# Substitutions in a minibinder against the head-to-tail stopper

The starting design is an 80-residue minibinder of strands and helices, with no reliably predicted position on its target, the head-to-tail stopper. Every structure and effect described here comes from computational prediction rather than measurement.

Target sequence: MSDQLTVVIYHNRSRDNFRGYQDDHRLVRVFDYQTKLRSPEAICEHAFMVFNAPEETLEIDDFLLAVGYRERELRSLSVGDVVVIGETAWACDRIGWKHVRLTAEQVTP

Starting binder: MPRRYIFTVERIVENGKVSYKFYAKVKPDASVEEQRESYIALLRAMIEAGGDFANIEDGLRFIAEQIGIDYDEVMREAKQ

Co-folded model of the target and the binder:
């Protein structure tokens, strides 16, 4: 517990999510896990790789995450989705990640 | 929707230090027997490497359940 961060994955359910995250988009919490990675950039890039790489060879720890994600029948992590690391939120953009602030009205429990 | 996996080990030498990485690869055309054999080989390699199973045993059991393998049976076989 002491040296790991909680990562929470939100899927964007708005019809125009392909254009990128917007403040009025609706989000659903779909998955959560622990990571030893520390920087938001590393965490987000790793999440994108693991949750988009069904045909790639994965180290066992990453494989466990990928299998857990797929067993919930979740779609791949995509542009417009949001990765929450502790108290900070990062939206998947076409080029990298954008720090965003979520509101309670956006999130479906 | 049955996922098929092949398990492998990579031995890495960096600056004279040996380490091991354990992998799973999605292989849709793998047979049930190929999956089972590769999983046993993975477990044997982990044992030989002196790995700490206590931290990942729950995950290993989960994998076995997802691919229809009896974890206790294959672990016994790996320890032979």
């Amino acid at each position: 517990m002491s040296d790991q961060l909680t990562v929470v994955i939100y899927h964007n359910r708005s019809r125009d999510n392909f254009r990128g995250y917007q403040d009025d988009h609706r989000l659903v919490r779909v998955f959560d896990y622990q990571t030893k990675l520390r920087s938001p950039e590393a965490i987000c890039e790793h999440a994108f790789m693991v949750f988009n790489a069904p045909e790639e060879t994965l180290e066992i720890d990453d494989f466990l995450l990928a299998v857990g994600y797929r067993e919930r029948e979740l779609r791949s992590l995509s542009v417009g989705d949001v990765v929450v690391i502790g108290e900070t939120a990062w939206a998947c953009d076409r080029i990298g990640w954008k720090h965003v602030r979520l509101t309670a009205e956006q999130v479906t429990p | 929707m049955p996922r098929r996996y092949i398990f492998t080990v990579e031995r890495i030498v960096e600056n004279g230090k040996v380490s091991y990485k354990f992998y799973a690869k999605v292989k849709p055309d793998a047979s049930v027997e190929e999956q089972r054999e590769s999983y046993i080989a993975l477990l044997r390699a982990m044992i030989e490497a002196g790995g700490d199973f206590a931290n990942i045993e729950d995950g290993l059991r989960f994998i076995a359940e997802q691919i229809g393998i009896d974890y206790d049976e294959v672990m016994r076989e790996a320890k032979q």

Each mutant is made from, and compared with, the best design so far, called the parent. All substitutions are in the binder.

## 1. Lys25→Asn and Leu42→Phe

What happens when Lys25→Asn in the second strand accompanies Leu42→Phe in the first helix?

The pair is expected to reduce affinity. One removes a charge and the other adds bulk, but neither parent nor mutant docks convincingly, so the cause is unclear.

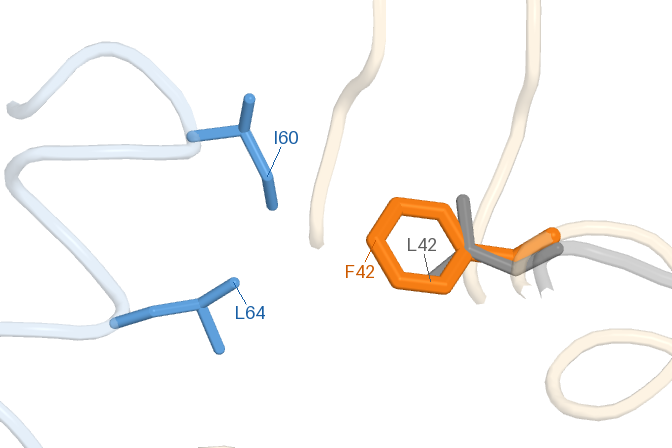
Leu42→Phe near target Ile60 and Leu64, with the parent overlaid on the new pose, the old side chain gray, the new one orange and target residues blue. In every panel, a dashed line is a polar contact in that particular model; the text counts only contacts that most of the models share.

## 2. Phe7→Asp

How does the first strand respond to Phe7→Asp?

This mutant is expected to be a weaker binder. Aspartate generally suits strands poorly, which may contribute, but there is no dependable pose to consult.

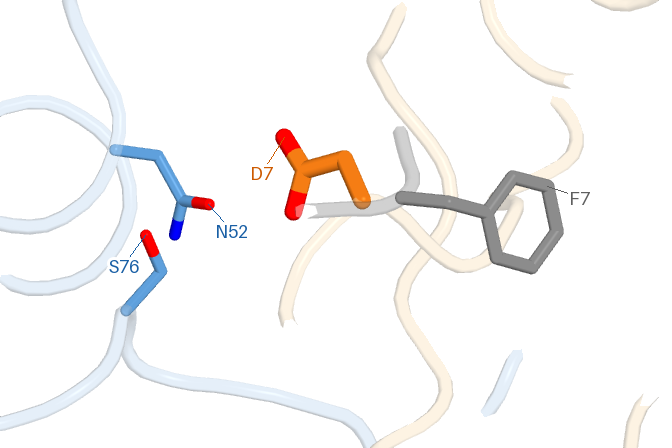
Phe7→Asp, overlaid on the new pose, with target Asn52 and Ser76.

## 3. Tyr5→Ile

What does Tyr5→Ile do in the same strand?

Expected affinity is about unchanged, and the parent stays. The binder's placement is uncertain with either the aromatic ring or the branched side chain.

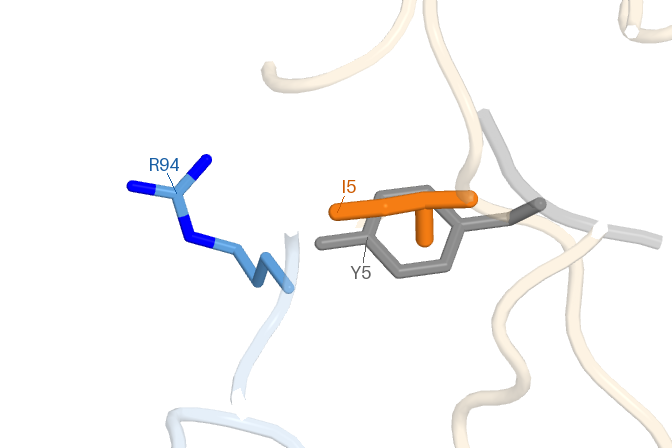
Tyr5→Ile, overlaid on the new pose, with target Arg94.

## 4. Lys25→Asn

How does Lys25→Asn fare alone?

It is expected to reduce affinity, again without trustworthy contacts to explain why. This second-strand substitution could account for the first mutant's result, leaving the effect of Leu42→Phe unknown.

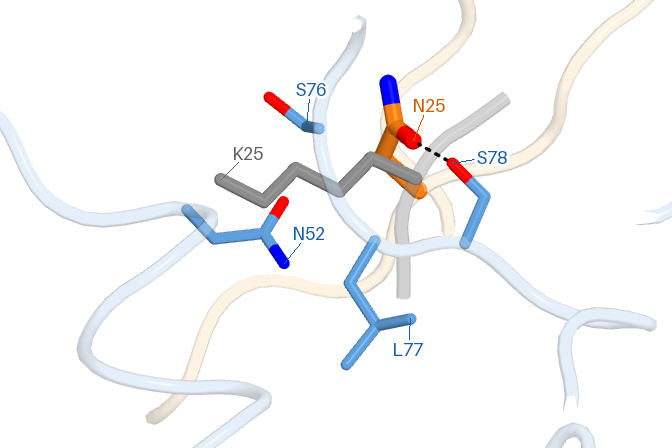
Lys25→Asn, overlaid on the new pose, with target Asn52, Ser76, Leu77 and Ser78.

## 5. Phe22→Met and Asp58→Glu

What follows from combining Phe22→Met in the second strand with Asp58→Glu in the second helix?

Together they are expected to enhance affinity greatly, and this mutant becomes the parent. The binder now has a well-defined pose. Its Met22 rests against target Ile60, while its Glu58 lies against target Gly68 and Glu71 and forms a salt bridge with Arg72.

Flexible methionine may fit where a rigid ring does not, and glutamate's extra carbon may help it reach the arginine, despite the like charge of target Glu71. Neither substitution is tested alone, so the credit cannot be divided.

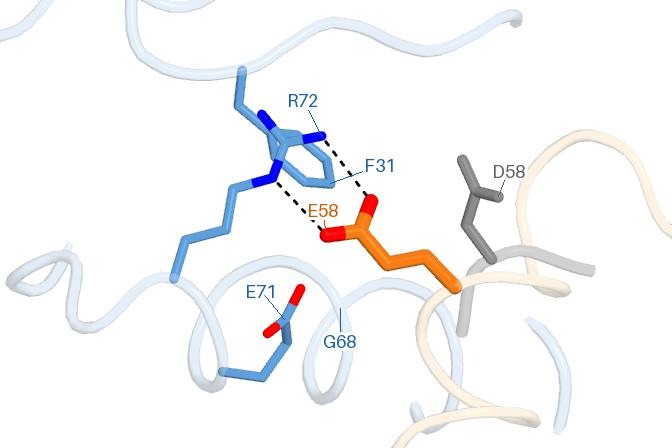
Asp58→Glu, overlaid on the new pose, with target Phe31, Gly68, Glu71 and Arg72.

## 6. Gly51→Lys

What if Gly51→Lys puts a long, positive side chain in a loop?

A stronger binder is expected, and the substitution is carried forward. Glycine makes no lasting contact, whereas lysine lies against target Asp61 and forms a salt bridge with it. That charge pairing probably explains the gain, perhaps helped by new packing between binder Tyr5 and target Glu55.

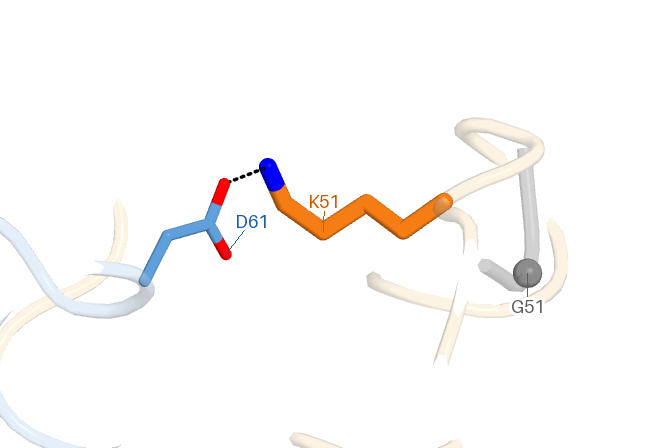
Gly51→Lys with target Asp61.

## 7. Val13→Glu and Val32→Ile

What comes of Val13→Glu in the first strand together with Val32→Ile in the first helix?

The mutant is expected to bind about as well as the parent, which is retained. Neither position engages the target consistently before or after, probably explaining why the added charge and bulk matter little.

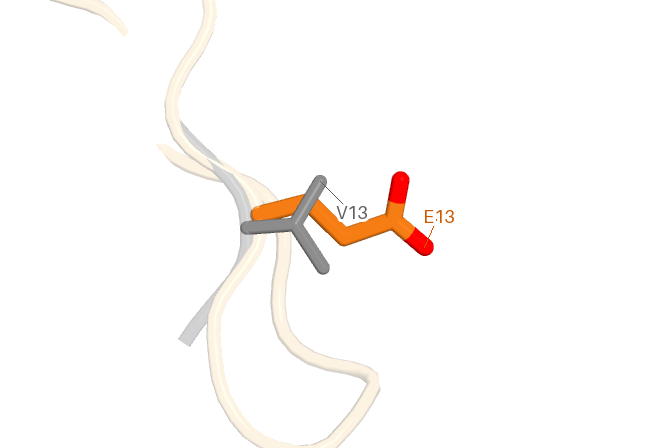
Val13→Glu, with no target residue near enough to draw.

## 8. Asn15→Asp

Does Asn15→Asp, in a loop, alter binding?

Little change in affinity is expected, so the parent stays. Both side chains lack a stable target contact, and the new negative charge appears to have nothing there to attract or repel.

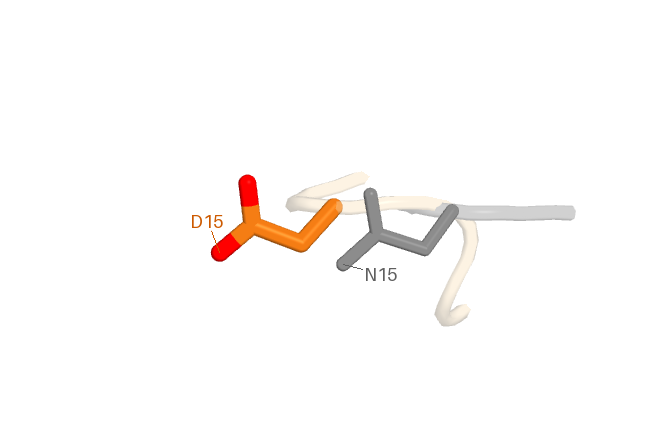
Asn15→Asp, with no target residue close enough to show.

## 9. Phe62→Met

How does the second helix take Phe62→Met?

The substitution is expected to reduce affinity. Phenylalanine covers target Val67 and Glu71, while methionine touches Gly68 and Glu71 and gives up the valine. Binder Glu58 also no longer sits close to the like charge of target Glu71, but any relief seems outweighed by the loss of the ring's hydrophobic packing.

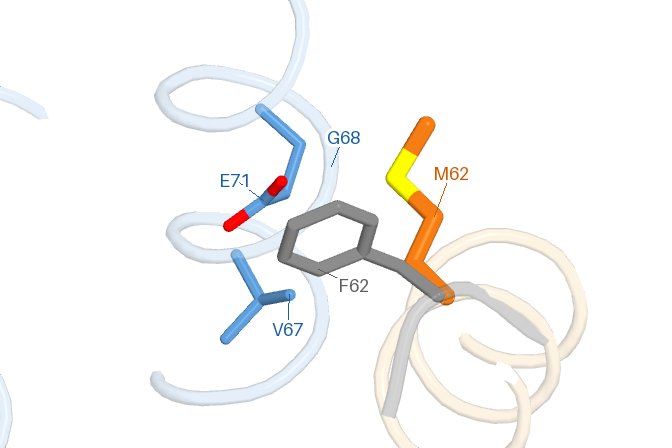
Phe62→Met with target Val67, Gly68 and Glu71.

## 10. Tyr5→Asn

What is the effect of Tyr5→Asn in the first strand?

The result is expected to be a weaker binder. Tyrosine hydrogen-bonds to target Glu55 and leans on both Glu55 and Phe63, but the shorter asparagine holds no contact. Binder Met46 also loses its packing against target Ile60, as does binder Ile63 against target Phe63.

The ring's reach and hydroxyl probably matter once the binder is seated. That would fit the neutral result of Tyr5→Ile, made when there was no settled interface to disturb.

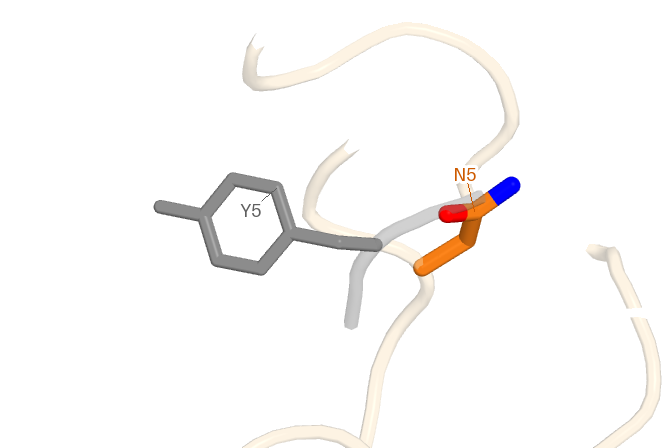
Tyr5→Asn, overlaid on the new pose, with no target residue in drawing range.

## 11. Tyr23→Ser

What happens when Tyr23→Ser shrinks a second-strand side chain?

This is expected to enhance affinity greatly, and the mutant becomes the parent. Both residues merely graze target Ile60, and binder Met46 stops packing against that isoleucine, so the contacts do not explain the gain. Removing bulk might let the strand settle better, but that is conjecture.

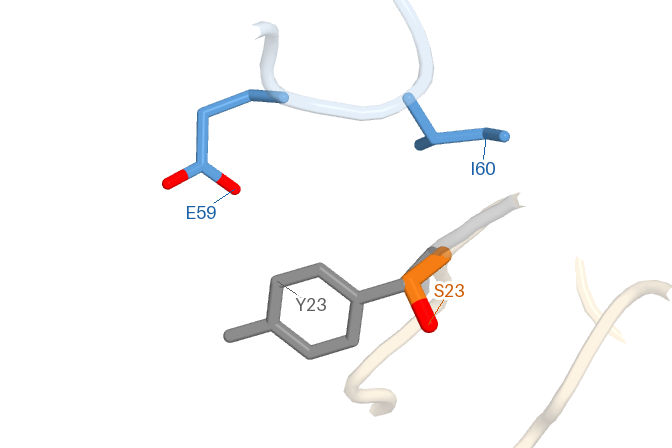
Tyr23→Ser with target Glu59 and Ile60.

## 12. Asn55→Asp

What does Asn55→Asp do in the loop leading into the second helix?

A much weaker binder is expected. Like asparagine, aspartate sits against target Gln34 and hydrogen-bonds to its backbone. The losses lie elsewhere, as binder Lys51 and Ile56 both stop packing against target Asp61. An added negative charge may be unwelcome near this acidic surface, even though the side chain keeps its shape.

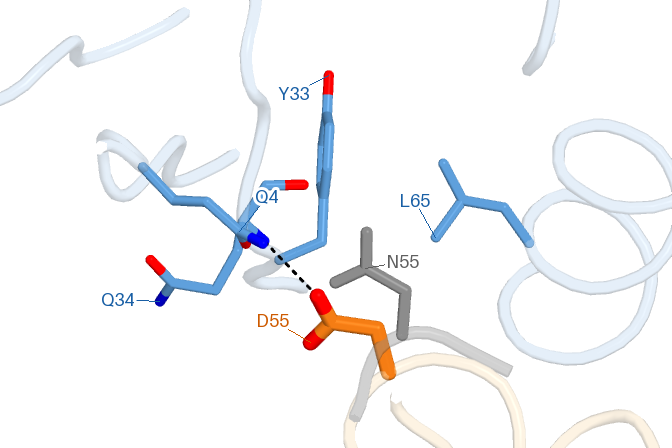
Asn55→Asp with target Gln4, Tyr33, Gln34 and Leu65.

## 13. Met46→Ile

How does Met46→Ile, in the first helix, compare with the parent?

It is expected to reduce affinity sharply. Methionine only brushes target Leu64, while isoleucine has no persistent contact, and the binder adopts a different pose. So small a contact hardly explains the drop. Isoleucine branches close to the backbone and may disturb the helix or the binder's internal packing.

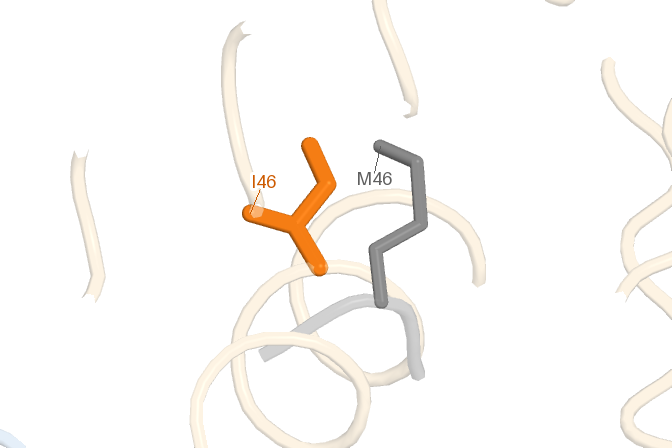
Met46→Ile, overlaid on the new pose, with no target residue near enough to draw.

## 14. Asn55→His

What if the loop receives a ring through Asn55→His?

This mutant is expected to be a far weaker binder. Histidine loses both the packing and the backbone hydrogen bond with target Gln34. Packing also lapses between binder Lys51 and target Asp61, and between binder Glu58 and target Gly68. Together with the aspartate result, this suggests that the site needs a compact, uncharged polar group.

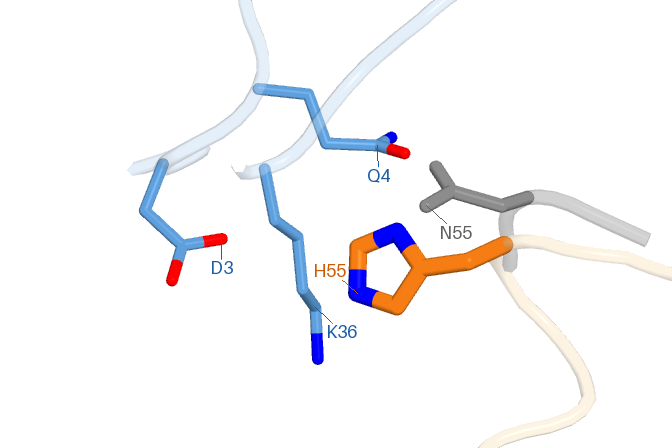
Asn55→His, overlaid on the new pose, with target Asp3, Gln4 and Lys36.

## 15. Phe7→Val and Ile63→Leu

How do Phe7→Val in the first strand and Ile63→Leu in the second helix act together?

They are expected to reduce affinity greatly. Binder Phe7 reaches target Ile60, which valine fails to do. Binder Ile63 nestles against target Phe63 and Val67, whereas leucine only skims Leu64. Binder Ile56 also loses its packing against target Asp61. Size and shape seem to matter as well as hydrophobicity, although either substitution could be responsible.

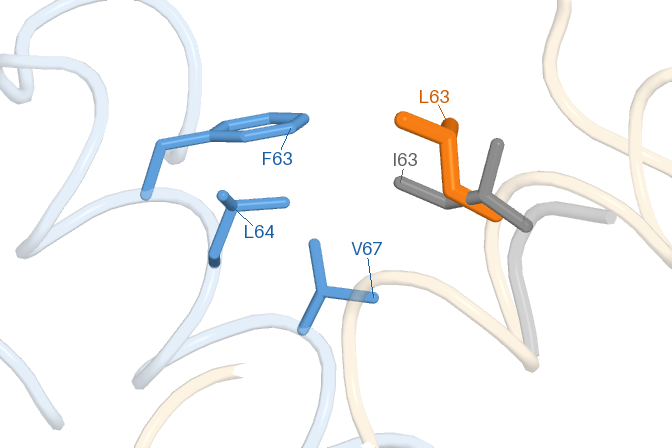
Ile63→Leu with target Phe63, Leu64 and Val67.

## 16. Glu58→Lys

What does reversing a charge with Glu58→Lys do in the second helix?

The reversal is expected to make a weaker binder. Glutamate's salt bridge with target Arg72 and its packing against Gly68 and Glu71 disappear, leaving lysine near the positive arginine. Pairing with target Arg72 appears to matter more than avoiding the negative Glu71.

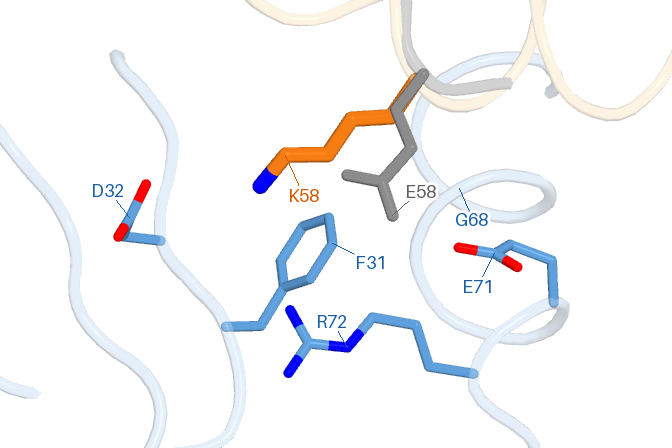
Glu58→Lys with target Phe31, Asp32, Gly68, Glu71 and Arg72.

## The resulting design

Mutant 11 is the best overall and is expected to be a far stronger binder than the start, with a confidently predicted interface. It carries Phe22→Met, Tyr23→Ser, Gly51→Lys and Asp58→Glu.

Final binder: MPRRYIFTVERIVENGKVSYKMSAKVKPDASVEEQRESYIALLRAMIEAGKDFANIEEGLRFIAEQIGIDYDEVMREAKQ

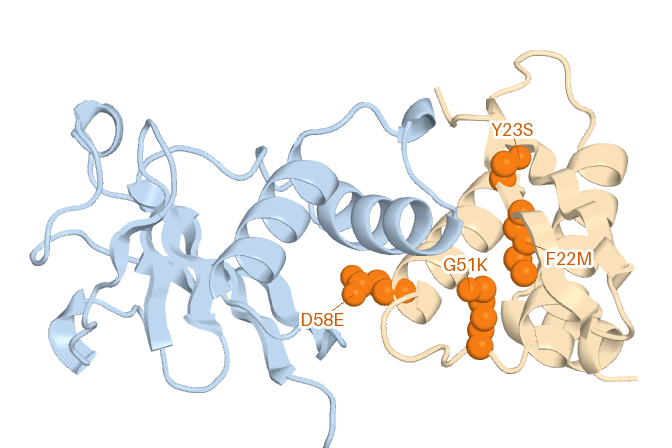
The final complex, with the target pale blue, the binder pale orange and side chains that differ from the start as orange spheres.

## What does this target want from a binder?

The predictions favor well-fitted hydrophobic side chains along the target's helical face. Binder Phe7, Met22 and Leu42 gather at target Ile60, and binder Ile56 and Leu60 meet target Leu64. Binder Ala24 and Ile63 cover target Phe63, while binder Phe62 and Ile63 cover target Val67.

Around this patch, they favor matched polar partners: binder Lys51 for target Asp61, binder Glu58 for target Arg72, and the neutral amide of binder Asn55 for the backbone of target Gln34. Target Glu55 takes a hydrogen bond from binder Tyr5 and a salt bridge from binder Arg3, which no mutant tests. The binder's Ser23 and Met46 are also preferred, despite scant contact.

In the binder, the predictions argue against giving up the rings at positions 5, 62 and probably 7, placing an acid or a ring at 55, using isoleucine at 46, or making 58 positive.